# Study guide: a small binder for the edge of a PqqD family protein

How does a small protein hold on to a surface that is part exposed strand, part greasy patch and part acidic rim? That is the problem posed by this site on a PqqD family protein from Sphingomonas. The target's strand residues from G29 to S33, and N35 just beyond, offer backbone groups that want hydrogen-bonding partners. Beside them lie nonpolar side chains, including V13, I17, V22 and L24, which favor contact with other nonpolar groups. Acidic residues such as E20 and D83 favor positive charge.

Target sequence: MNALTARRLPGLVEAEIDGELVALHIENGTCYSFNATAAHIWALLDRPRSVADICAALTADFDVDPATCGDQVVLLLRDLQKDGLAVLEGDQAASASR

The starting binder is a 79-residue minibinder. Its first strand runs alongside the target strand: the backbones of G10, E12, F14 and L16 pair with those of the target's N35, S33, C31 and G29. Its helix 3 lays V63 and F67 over the nonpolar patch, while K13 and K59 form salt bridges with the target's D83 and E20. Near the start of the chain, P9 sits among the target's T37, A38, I41, Q72 and L76.

Starting binder sequence: SPPPPEPKPGMEKFKLSEELNELMKRAKKTSDKDEKKELKKRIKELADEEMEEGKYTKKFKAVVDKFIEEELEEIEENN

Predicted starting complex, target first:
């Protein structure tokens, strides 16, 4: 899980409001609303980031609960992948069952 | 009362109406400046109407404006 990495894919038009992000994916015909923490994660994904690196950045910039940070980041990353917004890698530890 | 201490990461989504999405796709694709200008106007009008109907959050306006300005930028001339 902590070895999991993600990076965003192109295709969103983004507008930032009060630290939150509203984004439009024309090809999906879908609009997304990210709160401030999710928007910060999204900004970090302009290049590959591990869950651990994302949590380190979040705790540096936000008052997040370190006990839940990793699980919450993974939940967001999975949602992003489900919609085709990000690619997740780093299942080397989790993919031992290949 | 004290403010909440920790925002958890959250993402919500909603679909654009077919009509609005088609206007946006057409506006992005066209090379005809007059058509693009007309489509920008129609996009703004339809988005506002659909927001008033409750189809989108009020924050949607900002991303519509951003789409018009970034993806449909042929306004360079600034009359």
């Amino acid at each position: 899980m902590n070895a999991l990495t993600a990076r965003r894919l192109p295709g969103l038009v983004e507008a930032e409001i009060d630290g939150e992000l509203v984004a439009l994916h024309i090809e999906n015909g879908t609009c997304y609303s990210f709160n401030a923490t999710a928007a910060h994660i999204w900004a970090l994904l302009d290049r590959p980031r591990s869950v651990a690196d994302i949590c380190a950045a979040l705790t540096a910039d936000f008052d997040v609960d370190p006990a839940t940070c990793g699980d919450q980041v993974v939940l967001l990353l999975r949602d992003l992948q489900k919609d085709g917004l990000a690619v997740l890698e780093g299942d080397q530890a989790a993919s031992a069952s290949r | 009362s004290p403010p909440p201490p920790e925002p958890k990461p959250g993402m919500e989504k909603f679909k654009l109406s077919e009509e609005l999405n088609e206007l946006m796709k057409r506006a992005k694709k066209t090379s005809d400046k007059d058509e693009k200008k007309e489509l920008k106007k129609r996009i703004k009008e339809l988005a506002d109407e659909e927001m008033e109907e409750g189809k989108y959050t009020k924050k949607f306006k900002a991303v519509v404006d951003k789409f018009i300005e970034e993806e449909l930028e042929e306004i360079e001339e600034n009359n």

All structures and outcomes here are computed, not measured, so every effect on binding is a prediction. Each variant is compared with the current lead, and its edits are carried forward only if it is predicted to be better.

## 1. E12→F + F67→Q

What happens when strand residue E12 becomes a large aromatic and helix 3 residue F67 becomes a polar amide?

Result: Predicted affinity decreases, and the starting design stays the current lead. F12 keeps the backbone pairing with the target's S33, as E12 did. Q67 still touches the target's V13, L24 and I26, the same three residues as F67. A polar side chain probably suits that nonpolar trio less well, but the two edits are not separated here.

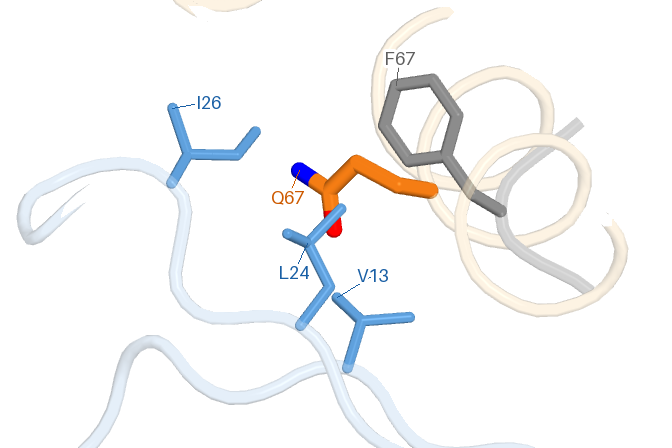
F67→Q in close-up with the target's V13, L24 and I26; the old side chain is gray, the new one orange and the target's residues blue. These views use one predicted model apiece and draw its polar contacts as dashes; the text follows the consensus of the predictions, so the two can differ.

## 2. K15→M + K59→Q

Can the binder give up two positive charges, one at the end of its strand and one on helix 3?

Result: Computed binding is about the same, so neither edit is carried forward. K15 has only slight contact with the target's G29 and T30, and M15 rests more firmly on T30. K59 forms a salt bridge with the target's E20; Q59 replaces it with a hydrogen bond and keeps contact with I17 and V22. The retained polar link may soften the loss of charge.

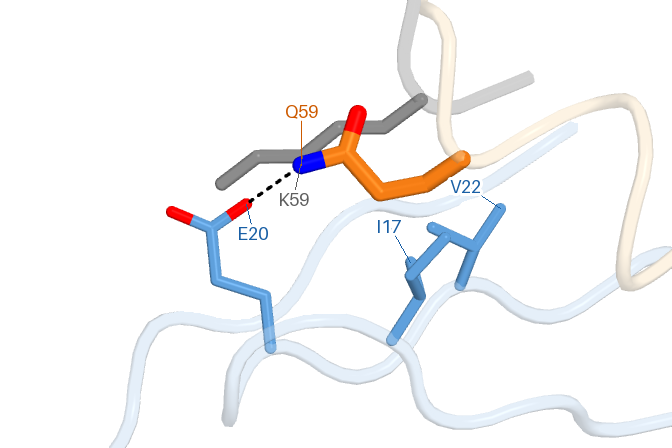
K59→Q in close-up with the target's I17, E20 and V22.

## 3. K13→S + F67→Y

Suppose K13, on the strand, shrinks to serine while F67 gains a hydroxyl. Does the balance shift?

Result: The model sees no clear change, and the lead stands. S13 loses the salt bridge to the target's D83 and the contact with T30, keeping only Y32. Y67 touches V13, L24 and I26, just as F67 does. Tyrosine keeps the aromatic ring, which may be why it is tolerated, though a pair cannot show what each edit does.

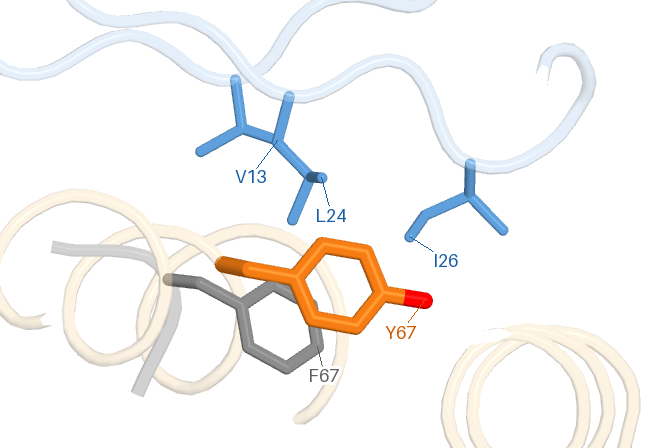
F67→Y in close-up with the target's V13, L24 and I26.

## 4. K25→E + F67→Q

What if helix 1 swaps a positive charge for a negative one at K25, while F67 again becomes glutamine?

Result: This variant is less likely to bind, by the model, and is set aside. K25 touches the target's I26 and E27; E25 keeps only I26. Q67 again holds the same three nonpolar neighbors as F67. Negative charge near the target's acidic E27 is a plausible cost, as is a polar group in the greasy patch, and the pair does not say which matters more.

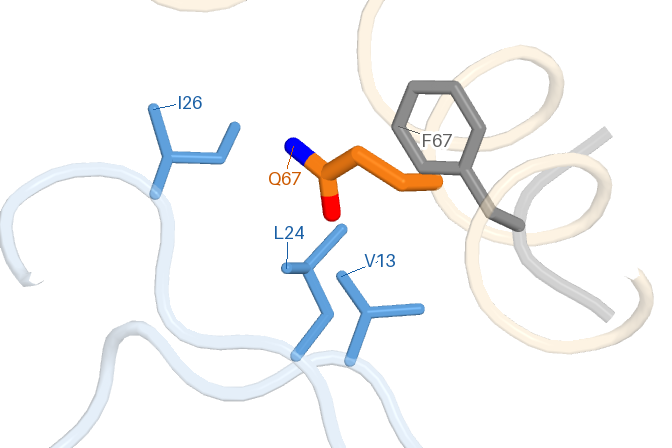
F67→Q in close-up with the target's V13, L24 and I26.

## 5. E12→G + L16→F

Does removing the side chain at E12 matter if L16, in the loop after the strand, becomes a larger aromatic?

Result: Predicted affinity is roughly level with the current lead, which is kept. G12 preserves the backbone pairing with the target's S33. F16 keeps its own pairing with G29 and its contact with L24, and also reaches T30. The added nonpolar contact could be offsetting a cost at position 12, but this variant alone cannot show that.

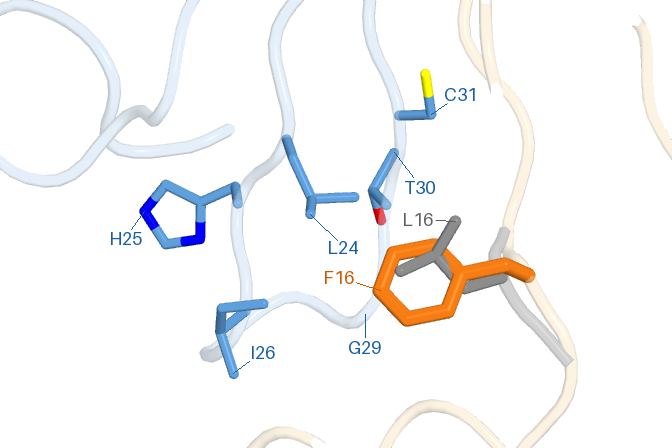
L16→F in close-up with the target's L24, H25, I26, G29, T30 and C31.

## 6. E12→D + F60→Y

How does the interface respond to a shorter acid at position 12 and a tyrosine in place of F60 on helix 3?

Result: There is little predicted difference, so the lead does not change. D12 pairs with the target's S33 through its backbone, as before. Y60 adds V22 and S33 to the C31 contact that F60 already had, and the binder's K59 gains a hydrogen bond to S33. Against that, K13 loses T30, F14 loses its side-chain contact with C31, and M24 loses L24. These gains and losses may roughly cancel.

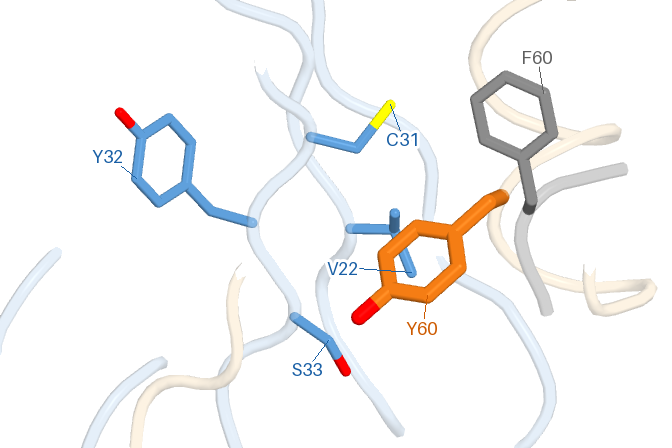
F60→Y in close-up with the target's V22, C31, Y32 and S33.

## 7. N21→Q + A62→Y

N21 on helix 1 grows by one carbon, and small A62 on helix 3 becomes tyrosine. Which way does the prediction move?

Result: Predicted affinity increases, and both edits enter the current lead. The contacts do not make this obvious: N21's side chain has a hydrogen bond to the backbone of the target's I26, and Q21 loses it while still touching G29. Y62 meets the target's I17, as A62 did. A larger aromatic surface against I17 is a reasonable explanation, but the edits were made together.

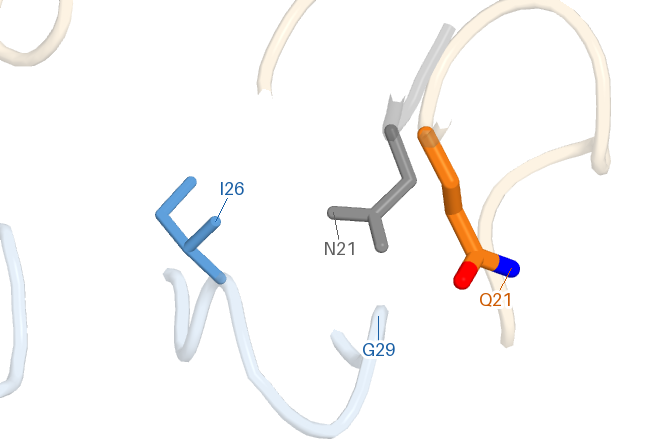
N21→Q in close-up with the target's I26 and G29.

## 8. E6→N + E71→A

Are two of the binder's acidic residues, E6 in the leading loop and E71 on helix 3, needed?

Result: Computed binding hardly moves, and the lead keeps both glutamates. E6 lies against the target's D63, an acid beside an acid, and N6 has only slight contact with D63 and V64. E71 touches V13, while A71 has no steady contact. Losing an unfavorable charge pairing may balance the lost contact.

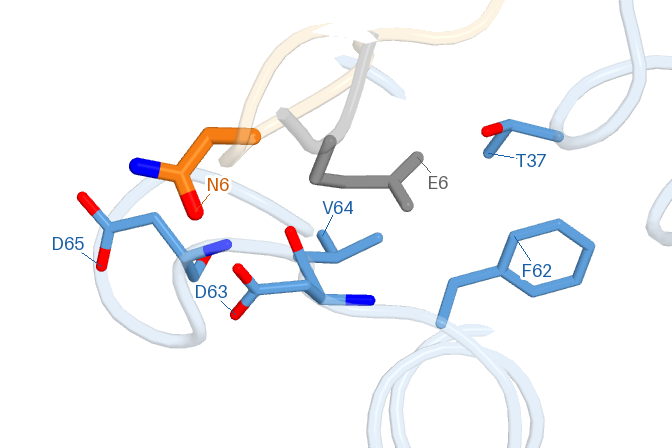
E6→N in close-up with the target's T37, F62, D63, V64 and D65.

## 9. E6→P + L16→V

What if E6 becomes a proline and L16 is trimmed to valine?

Result: Neither a gain nor a loss stands out in the prediction; the lead is unchanged. P6 leaves the target's D63 for the nonpolar F62 and V64. V16 keeps the backbone pairing and contact with G29 but no longer touches L24, and the binder's F67 loses L24 too. Meanwhile Q21 gains hydrogen bonds to the backbones of I26 and E27, so the changes pull in both directions.

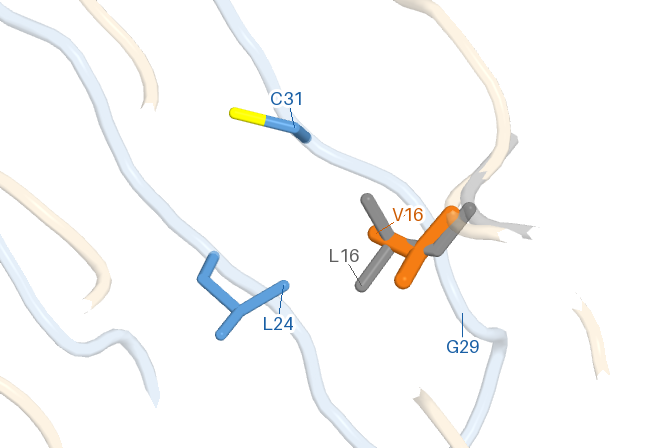
L16→V in close-up with the target's L24, G29 and C31.

## 10. L16→Q + V63→I

Can the loop accept a polar L16→Q while helix 3 takes a slightly larger nonpolar residue at V63?

Result: The model predicts a loss, so the lead remains as it was. Q16 keeps its backbone pairing with the target's G29 but loses L24. I63 holds every contact V63 had and adds E14 and A15, and Q21 gains a hydrogen bond to the backbone of I26. More contacts do not rescue the variant. A polar side chain where leucine met L24 is one likely cost, though I63 cannot be cleared.

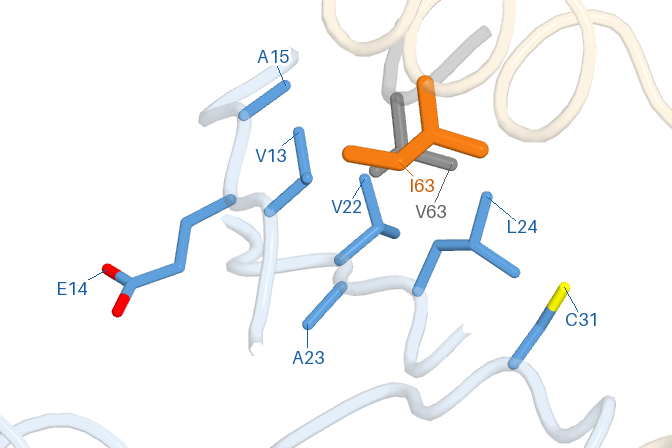
V63→I in close-up with the target's V13, E14, A15, V22, A23, L24 and C31.

## 11. K15→E + Y62→F

Does it matter if K15 reverses its charge and Y62 loses its hydroxyl?

Result: Predicted affinity stays about where it was, and neither edit is kept. In the current lead, K15's side chain has a hydrogen bond to the backbone of the target's N28; E15 loses it and only grazes G29 and T30. F62 rests on I17 just as Y62 does. The aromatic ring may matter more there than the hydroxyl, although K15→E clouds the comparison.

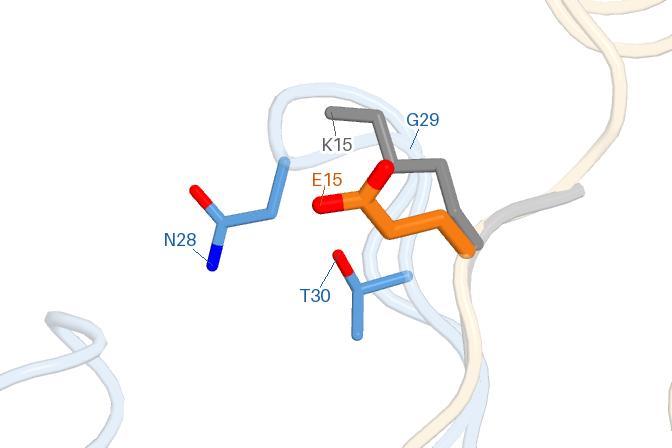
K15→E in close-up with the target's N28, G29 and T30.

## 12. V63→N

What does a single polar substitution do in the middle of helix 3's contact surface?

Result: Predicted affinity is lower, and V63 stays. N63 loses the target's V13, gains C31, and forms a hydrogen bond to the backbone of A23. The binder's F14 also loses its side-chain contact with C31. Here the edit stands alone, so the loss belongs to it: a polar amide probably fits this nonpolar surface poorly, even with a new hydrogen bond.

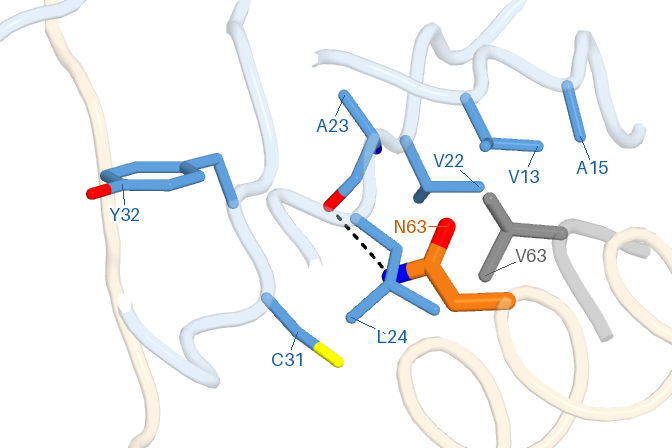
V63→N in close-up with the target's V13, A15, V22, A23, L24, C31 and Y32.

## 13. K25→R

Does it matter which positively charged residue sits at position 25 on helix 1?

Result: By the model, the two are about equal, and the lead keeps lysine. K25 has only light contact with the target's I26 and E27, and R25 has no steady contact at all. With the charge conserved and so little contact to lose, a small effect is unsurprising.

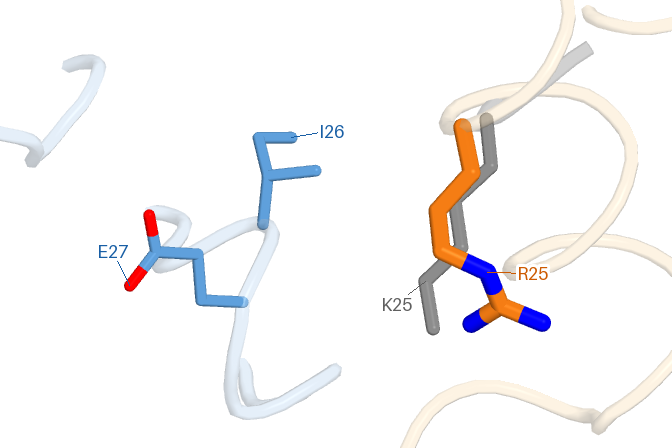
K25→R in close-up with the target's I26 and E27.

## 14. K15→P

What if K15, at the end of the pairing strand, becomes a proline?

Result: This variant is more likely to bind, by the model, and becomes the current lead. K15 gives up its side-chain hydrogen bond to the backbone of the target's N28, and P15 makes only slight contact with G29 and T30. Elsewhere, L16 now reaches T30 and Q21 regains a hydrogen bond to the backbone of I26. Proline's rigidity may help hold this stretch in place, an inference the contacts alone cannot confirm.

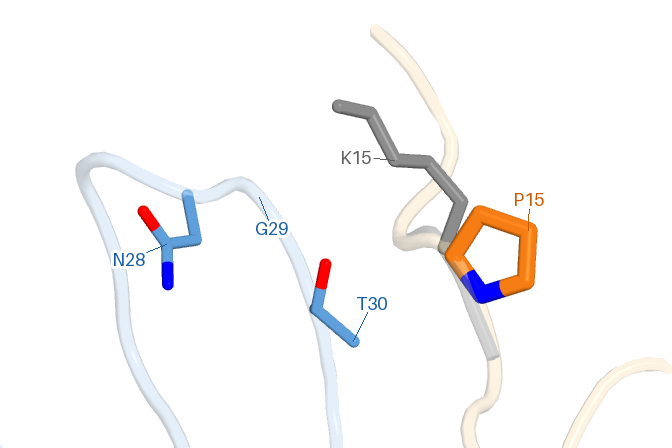
K15→P in close-up with the target's N28, G29 and T30.

## 15. E12→G

With position 12 now edited alone, is its side chain dispensable?

Result: There is a predicted loss, and E12 is retained. G12 still pairs with the backbone of the target's S33, so the listed contacts do not explain the drop. Glycine makes a chain more flexible, which may weaken a strand. The same edit paired with L16→F was about neutral against an earlier lead.

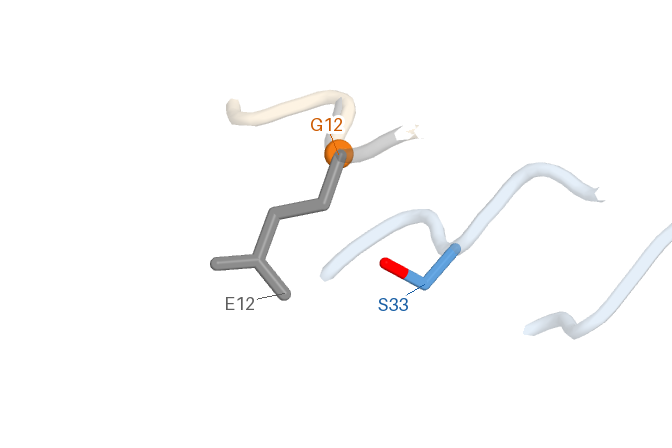
E12→G in close-up with the target's S33.

## 16. F60→Y

And F60 on its own: does adding a hydroxyl help or hurt?

Result: Computed binding goes down, leaving the lead as it stands. Y60 keeps the contact with the target's C31, but the binder's L16 loses T30. The extra polar group may be slightly out of place here. When paired with E12→D against the starting design, the same edit was about neutral, so its effect may depend on its surroundings.

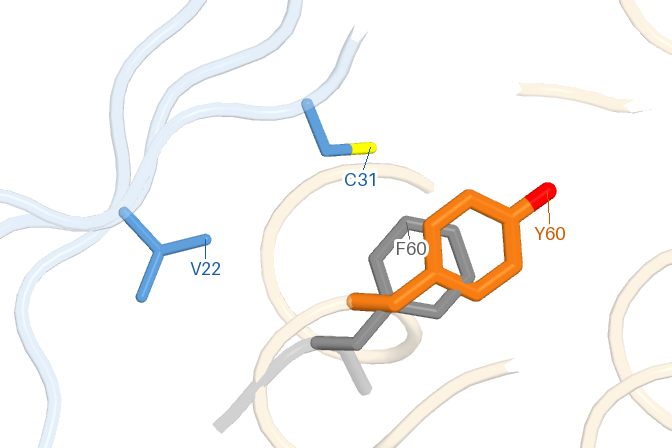
F60→Y in close-up with the target's V22 and C31.

The best design overall is the starting binder with N21→Q, A62→Y and K15→P, and it is predicted to bind better than the start.

Final binder sequence: SPPPPEPKPGMEKFPLSEELQELMKRAKKTSDKDEKKELKKRIKELADEEMEEGKYTKKFKYVVDKFIEEELEEIEENN

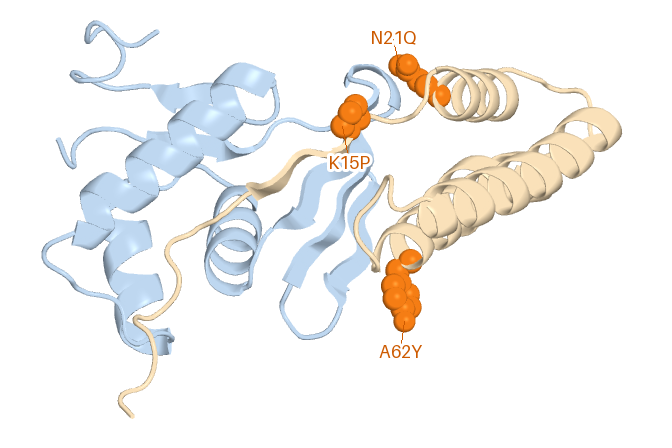
The whole final complex, with the target pale blue, the binder pale orange, and the side chains that differ from the start shown as orange spheres.

## What this target wants from a binder

The predictions favor a strand that pairs with the target's backbone from G29 to N35, backed by a nonpolar helix. At position 63, valine is favored: asparagine alone is predicted to be worse, and isoleucine was tested only beside L16→Q, in a variant that also lost. Position 67 seems to want an aromatic. Both variants with glutamine there fell, while one with tyrosine held level, though all three carried a second edit. F60 is best left as phenylalanine in the final setting.

Position 62 appears to suit a large aromatic against the target's I17, with the doubt that its gain came together with N21→Q. Position 16 tolerates phenylalanine or valine in paired tests, and the one variant with glutamine there lost. Proline at position 15 has the clearest support, since it improved the prediction alone.

Charge deserves a lighter touch. Lysines at 13 and 59 face acidic target residues, yet paired variants without them held level, so they look helpful rather than essential. At position 25, positive charge is the safer choice. Above all, avoid polar side chains in the nonpolar patch and glycine at position 12, and do not assume that an added contact or hydrogen bond means better predicted binding.